Mutating a nanobody against a GNAT family acetyltransferase

The site considered here, on an acetyltransferase (GNAT) family protein, poses a problem of mixed chemistry. Along a largely helical surface, methionine, alanine, proline and leucine lie beside glutamate and lysine. A binder has to cover the nonpolar groups without depriving the charged ones of water or a polar partner.

Target sequence: MFTVSTDPARLDVALIHQYLSQQSYWGLGMPLETLERALANSLCFGLYGPDGRQAAFARVVTDRATFAWLCDVFVLPEYQGRGLGKQLVETVMAHPDLLGVRRFMLATLDAHSLYRRFGFQDLPTPERFLEIKKQNPYGVPTGN

Starting binder, a nanobody of 112 residues: EVQLVESGGGLVQAGGSLRLSCVASGIDIEGKIMAWYRQPPGNERDWVATILNSVIYYADSVKGRFTVSRDNAKNTLYLQMNSLEPEDTATYYCWDYLNNIWGQGTLVTVSS

The predicted pose of the binder on its target:
């Protein structure tokens, strides 16, 4: 019934952009051009219904050899509660280009139990990881 | 101790079929990423297929001819190989993704 594809030509870029830039807590205000560059340089998974409409999305930043970062995972609200998020993540985890990476990472606010089912665990040595995280990278207005 | 033991290899004529088994012990394979690889004589290991629950990927060279399945009650992974070609000659290995454990392999020889 629902199928997952990595064909970039099937991605509904406008739908993905609308969700990430307007509804996601991590992507508010993301410019379309930024998304297009990210899509072009990532392994992207779209989940599609029998009518061909995109219902979900996941993106993996990866060299397909040593490292992978799973991000921008969402299921549109009208499709939630049907196990589609699990289906999407299963398809990501089983993808042959990702099987050999030495490190597969993600960050999540509230889906830890989902990802632990696939072998993700808390960082054993988080102090070895450093980041530069820009505040308000897309200039979204904030109240004071 | 986690162990994977492949069996079912042998000599078969082109066009024939074989079913390989991979029996796991020390790990429950239900819900785990499992894969089949093969190593042709004198070459590196090539990916053949991956299974996680109902999600299955196949290499283009085997798609439509090979089928992966599992029997969770027997803790066994299967590779049904149909329409075998001489190019399918290889030692076939099963692989457990999370533990990075390989079986010892089972040799399949396809004669023309």
């Amino acid at each position: 019934m629902f199928t997952v594809s990595t064909d970039p030509a099937r991605l509904d870029v406008a739908l993905i952009h609308q969700y990430l830039s307007q509804q996601s807590y991590w992507g508010l205000g993301m410019p379309l051009e930024t998304l297009e560059r990210a899509l072009a340089n990532s392994l992207c998974f779209g989940l599609y219904g029998p009518d061909g409409r995109q219902a979900a999305f996941a993106r993996v930043v990866t060299d397909r050899a040593t490292f992978a970062w799973l991000c921008d995972v969402f299921v549109l609200p009208e499709y939630q509660g049907r196990g589609l998020g699990k289906q999407l993540v299963e398809t990501v985890m089983a993808h042959p280009d990702l099987l050999g990476v030495r490190r597969f990472m993600l960050a999540t606010l509230d889906a830890h139990s989902l990802y632990r089912r696939f072998g993700f665990q808390d960082l054993p040595t988080p102090e070895r990881f450093l980041e530069i995280k820009k505040q308000n990278p897309y200039g979204v207005p904030t109240g004071n | 101790e986690v162990q994977l033991v492949e069996s079912g290899g042998g000599l078969v004529q082109a066009g024939g079929s074989l079913r390989l088994s991979c029996v796991a012990s020390g790990i429950d394979i239900e819900g785990k990423i499992m894969a089949w690889y093969r190593q042709p004589p004198g070459n590196e290991r090539d990916w053949v297929a991956t299974i996680l629950n109902s999600v299955i990927y196949y290499a283009d060279s085997v798609k439509g001819r090979f089928t992966v399945s599992r029997d969770n009650a027997k803790n066994t992974l299967y590779l049904q190989m149909n329409s075998l070609e001489p190019e399918d000659t290889a030692t076939y290995y099963c692989w457990d993704y999370l533990n990075n454990i390989w079986g010892q392999g089972t040799l399949v020889t396809v004669s023309s």

All structures and binding outcomes below are computed predictions, and none is an experimental measurement. Residues are numbered sequentially along each chain, without an antibody numbering scheme. Mutations are always in the binder, and each candidate is compared with the parent sequence, the best design up to that point.

1. The candidate combines L52I in CDR2 with W95S in CDR3. Binder L52 lies against target E90 and F118, and binder W95 against target L99. Predicted binding is far weaker, and the complex has no reliable arrangement. Serine cannot cover a leucine as tryptophan can, and isoleucine branches closer to the backbone than leucine, so either change could be responsible.

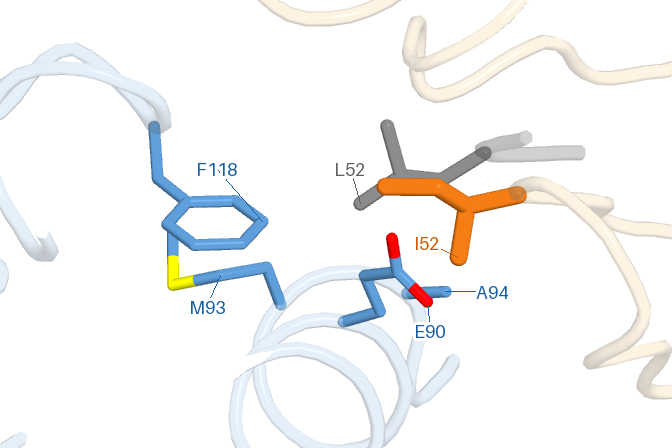
L52I beside target E90, M93, A94 and F118, with the old side chain in gray, the new one in orange and target residues in blue. The close-ups each come from a single predicted structure, whose polar contacts are dashed; only those that persist from model to model count as bonds in the text.

2. L52K and Y57L both alter CDR2. Besides the contacts of L52, they put at stake those of Y57, which hydrogen-bonds to the backbone of target T91 and touches T91, A94, H95 and P96. The candidate ranks far lower. K52 still meets target E90 and F118, L57 retains only T91 and A94, and binder T50 gains a hydrogen bond to the target's A94 backbone. Lysine forms no salt bridge with E90, so its charge may be sheltered from water without compensation.

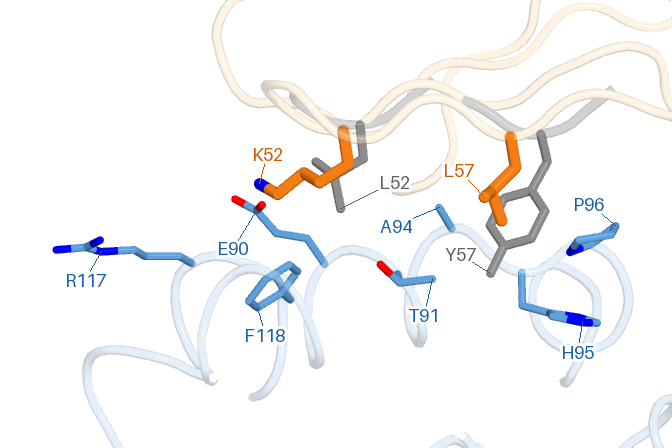
Y57L and L52K with target E90, T91, A94, H95, P96 and F118.

3. N53F replaces a CDR2 asparagine that hydrogen-bonds to target E90, while L98A shortens a CDR3 leucine resting on target G119. Together they are predicted to diminish binding greatly. F53 touches E90 but cannot donate a hydrogen bond, and A98 makes no lasting contact. Both losses plausibly contribute.

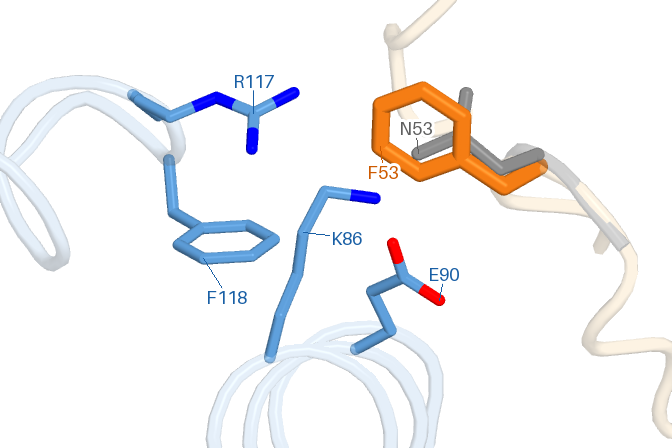
N53F near target K86, E90, R117 and F118.

4. N53Y removes the same asparagine partner of target E90, and V55Q replaces a CDR2 valine lying against target E90 and T91. Predicted affinity is much lower. The binder finds no dependable position, so new contacts cannot be read. Both side chains grow, and they may be hard to accommodate together around the glutamate.

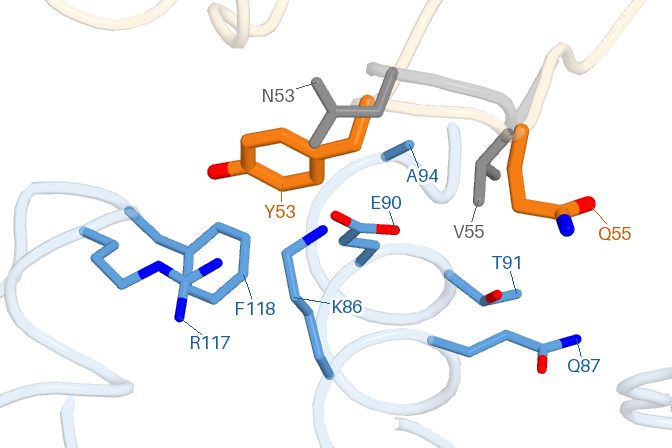
N53Y and V55Q, overlaid on the parent's pose, near target K86, Q87, E90 and T91.

5. I33V trims the CDR1 residue that touches target M93, and Y57Q replaces the tyrosine spanning target T91, A94, H95 and P96. This candidate ranks lower. V33 only grazes target M93 and L99, and Q57 keeps just A94, although binder Y97 now reaches M93. Thinner nonpolar coverage is a likely cause, but it cannot be assigned to one mutation.

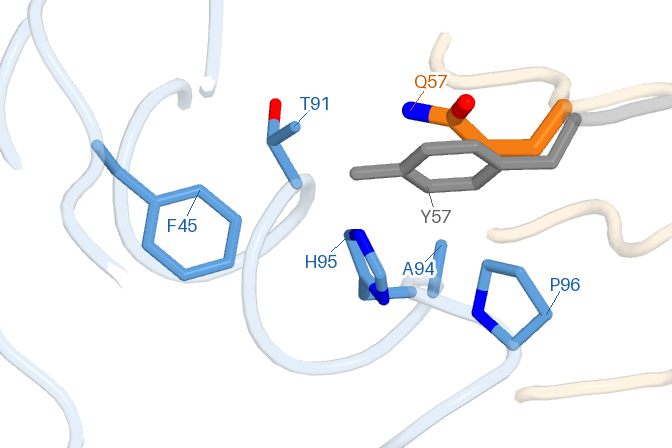
Y57Q with target T91, A94, H95 and P96.

6. I33T makes the neighbor of target M93 more polar, and S54E adds a charge at a CDR2 position with no stable target contact. Predicted binding is weaker. T33 brushes target M93, A94 and L99, E54 finds no partner, and binder Y97 again reaches M93. A hydroxyl may suit this oily patch poorly, and the added acid may be unfavorable near target E90.

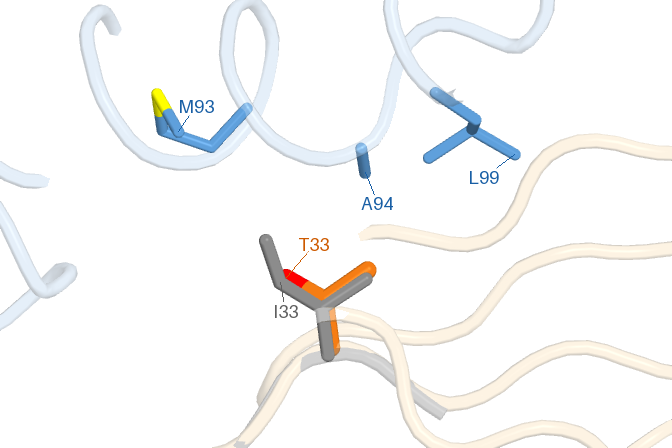
I33T facing target M93, A94 and L99.

7. V55Y enlarges the valine next to target E90 and T91, and W95F shrinks the ring over target L99. The pair is predicted to diminish binding sharply, leaving no trustworthy model of the complex. Crowding at binder position 55 and reduced cover from position 95 are both possible explanations.

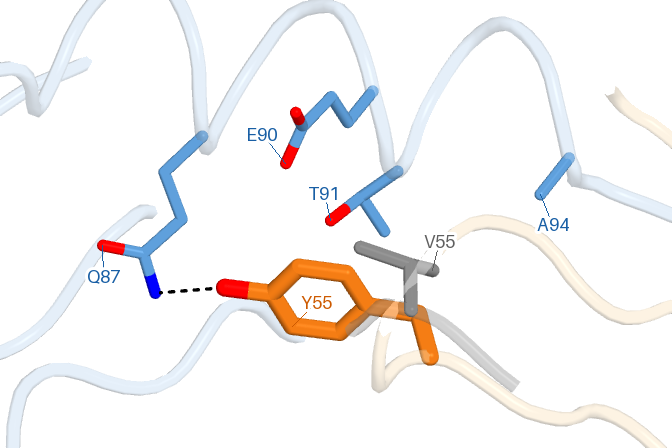
V55Y near target Q87, E90, T91 and A94.

8. T50S removes a methyl group from a CDR2 residue touching target A94 and L99, and Y57L again replaces the tyrosine bonded to the target's T91 backbone. Predicted binding is stronger, and both mutations enter the parent sequence. S50 touches target A94 and hydrogen-bonds to its backbone, while L57 lies against target T91 and A94. Smaller side chains may let CDR2 settle closer to the helix. The same hydrogen bond arises from threonine in candidate 2, so it does not require serine, and that candidate's poor prediction now seems more likely to stem from L52K.

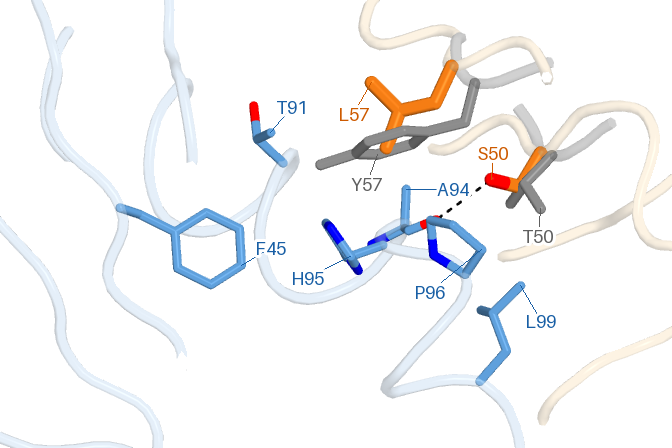
Y57L and T50S with target T91, A94, H95, P96 and L99.

9. V55Q lengthens the valine beside target E90 and T91, and Y97W enlarges a CDR3 tyrosine that touches target L99. Against the new parent, predicted affinity is far lower. Q55 touches target Q87 and E90 but leaves T91. W97 keeps L99 and hydrogen-bonds to its backbone, and binder L57 gains target H95. Losing the compact valine against T91 may matter, but the contacts alone do not explain so large a fall.

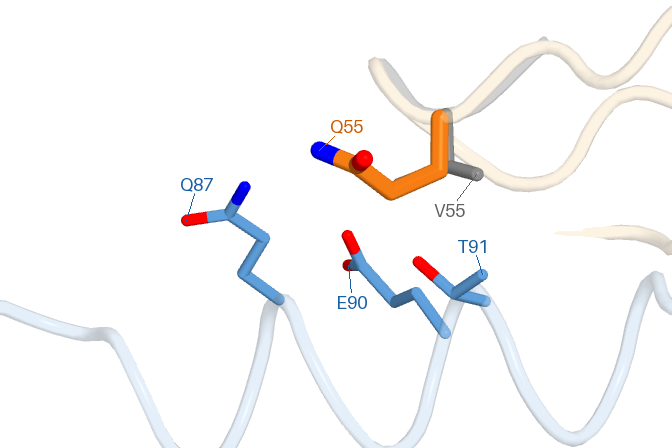
V55Q beside target Q87, E90 and T91.

10. S50W replaces the serine bonded to the target's A94 backbone, and L52T replaces a leucine that in this parent touches target E90, M93 and F118. The candidate ranks much lower, and its placement on the target is uncertain. An indole probably cannot fit where serine approaches the helix so closely, though the threonine may contribute too.

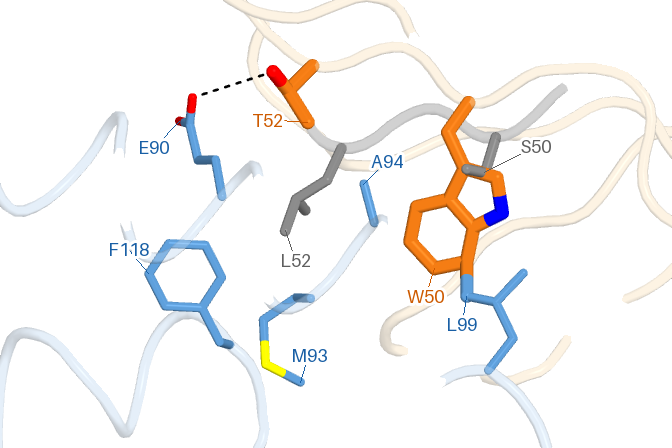
L52T and S50W with target E90, M93, A94, L99 and F118.

11. G31Q adds a side chain to a CDR1 glycine that skims target R117, and N53K replaces the asparagine bonded to target E90. Predicted binding is much weaker. Q31 has no persistent contact, and K53 touches E90 without a hydrogen bond or salt bridge. Opposite charge seems insufficient without suitable geometry, and losing glycine may also strain the loop.

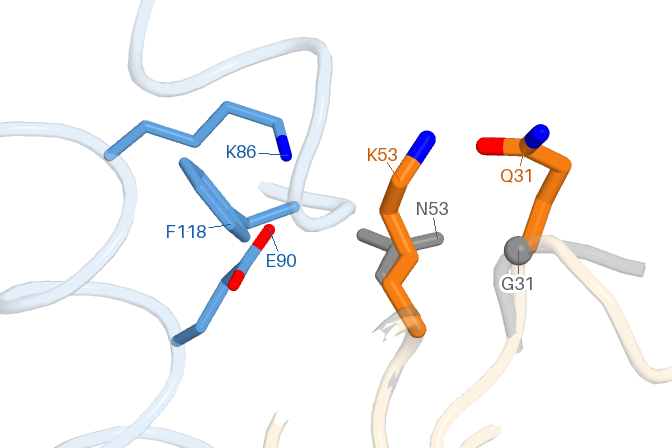
N53K and G31Q near target K86, E90 and F118.

12. S50P changes the hydrogen-bond partner of target A94, and Y97W again changes the tyrosine on target L99. Predicted affinity drops steeply. P50 touches target A94, P96 and L99 but cannot donate a hydrogen bond, and binder L57 loses target T91. W97 bonds to the L99 backbone as before. Proline may displace CDR2, although tryptophan, shared with candidate 9, is also suspect.

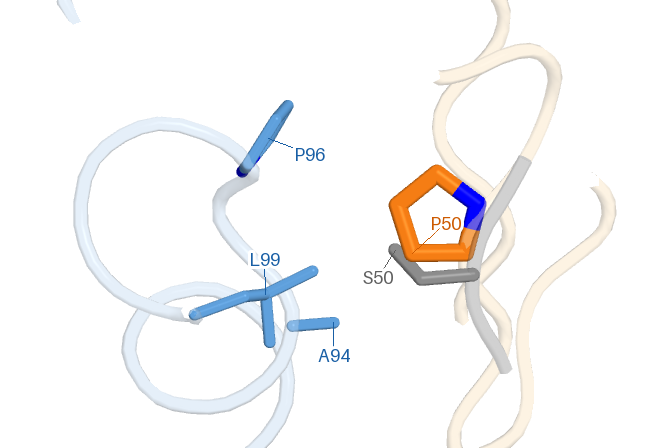
S50P against target A94, P96 and L99.

13. I33A cuts back the side chain on target M93, and L52F puts a ring in place of the leucine touching target E90, M93 and F118. This candidate ranks far below the parent. F52 preserves the leucine's partners, whereas A33 no longer holds any contact. Lost cover over the methionine is the more evident explanation.

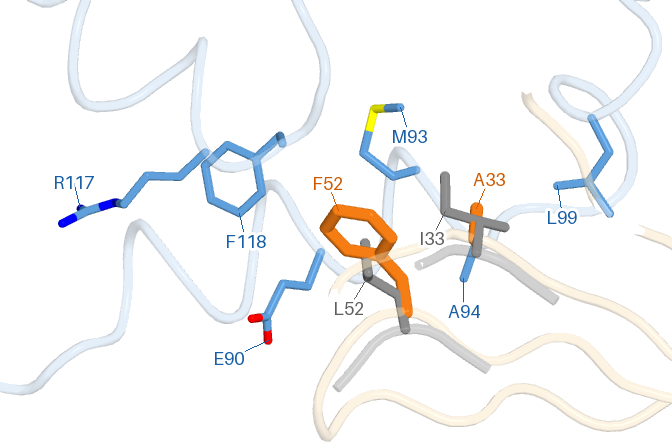
L52F and I33A with target E90, M93, A94, L99 and F118.

14. S50K introduces a long, charged side chain where serine bonds to the target's A94 backbone, and W95F reduces the ring on target L99. Predicted binding is far weaker, with no well-defined complex. Lysine probably lacks both room and a countercharge here. W95F also accompanies the uncertain pose of candidate 7, so it may share responsibility.

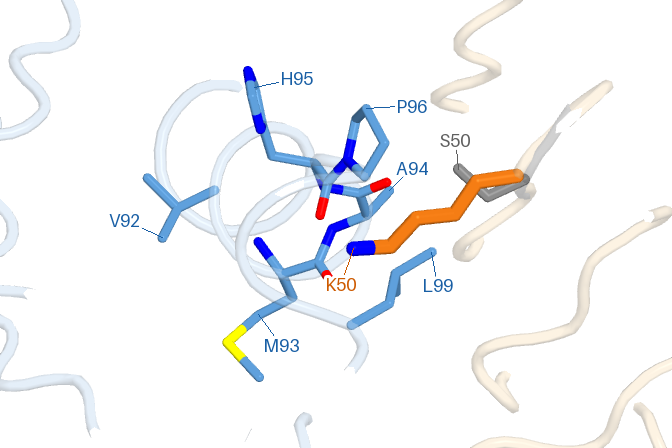
S50K, overlaid on the parent's pose, near target M93, A94, H95, P96 and L99.

15. L52F returns at the leucine beside target E90, M93 and F118, now with N53D at the asparagine bonded to E90. Predicted binding is essentially unchanged, and the parent is kept. F52 maintains the leucine's contacts. D53 forms a salt bridge with target K86 but sits close to the like charge of E90, and these effects may cancel. That phenylalanine is tolerated here points toward I33A as the main liability in candidate 13.

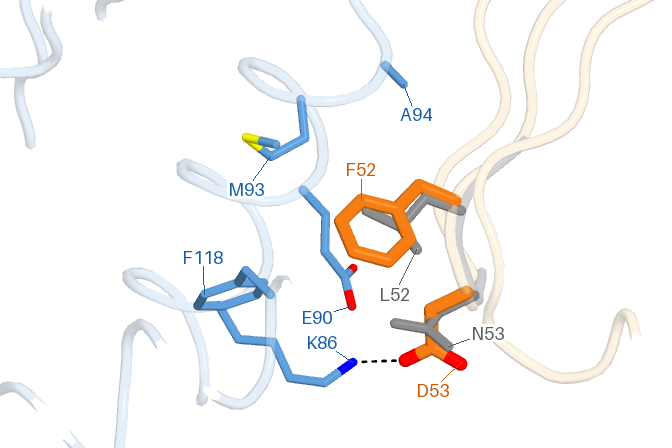
L52F and N53D with target K86, E90, M93, A94 and F118.

16. I33F enlarges the residue on target M93, and S54K replaces a serine that lightly contacts target E90. The combination is predicted to diminish binding severely, and no credible pose emerges. The ring may be too bulky for the space beside M93, though the lysine's effect cannot be separated from it.

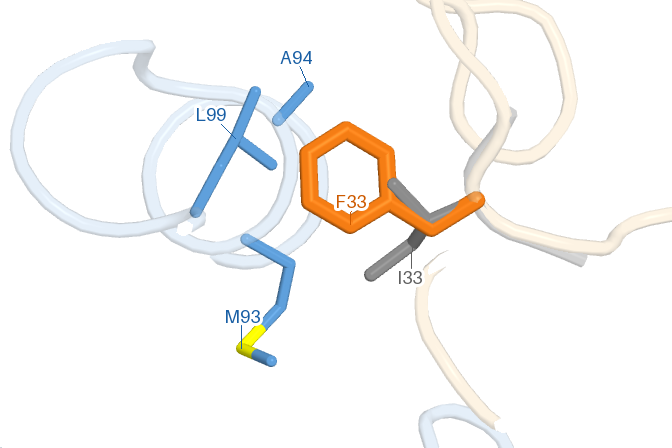
I33F, overlaid on the parent's pose, facing target M93, A94 and L99.

17. I33V shortens the isoleucine on target M93, and L52A shortens the leucine against target E90, M93 and F118. The pair is predicted to boost binding, and both mutations are carried forward. V33 keeps M93, while A52 gives up M93 and F118 and lies against E90 and A94. Binder S54 gains a hydrogen bond to target E90, and binder Y97 reaches target M93. Reduced bulk may let the loop seat more closely, although neither mutation is tested alone.

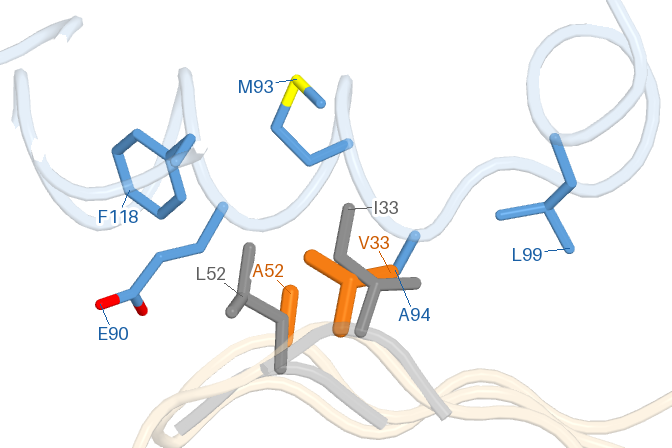
L52A and I33V with target E90, M93, A94, L99 and F118.

Candidate 17 is the best design overall, carrying I33V, T50S, L52A and Y57L. Its modelled interface is confident, and its predicted binding is far stronger than that of the starting nanobody.

Final sequence: EVQLVESGGGLVQAGGSLRLSCVASGIDIEGKVMAWYRQPPGNERDWVASIANSVILYADSVKGRFTVSRDNAKNTLYLQMNSLEPEDTATYYCWDYLNNIWGQGTLVTVSS

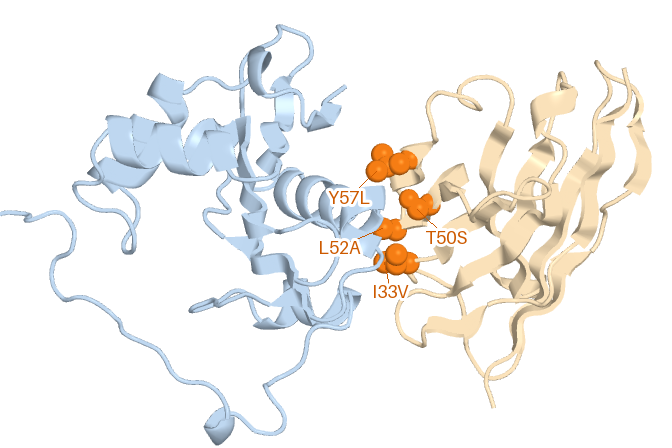
The final complex, with the target in pale blue, the binder in pale orange and the side chains that differ from the start as orange spheres.

For this target, the predictions favor a compact CDR2 against the helix bearing E90, T91 and A94. In the binder, this means serine at 50 to hydrogen-bond to the target's A94 backbone, alanine at 52, and modest aliphatic side chains at 55 and 57 to cover target T91. Target E90 is met by short, neutral hydrogen-bond donors, binder N53 and S54. Aspartate at 53 with phenylalanine at 52 is tolerated without predicted gain, so small size at 52 is not an absolute requirement.

The nonpolar part of the site is best served by valine at binder position 33 on target M93, with binder W95 and Y97 over target L99. Framework W47 rests on target P96, though it is never varied.

The predictions disfavor bulky residues or proline at binder position 50, aromatics at 53, longer side chains at 55, and alanine, threonine or phenylalanine at 33. They also disfavor replacing W95 or Y97, and every candidate that adds a lysine to CDR2 ranks far lower despite the nearby glutamate. Because all mutations come in pairs, these preferences are inferences, and they favor close fit and well-placed hydrogen bonds over added bulk or charge.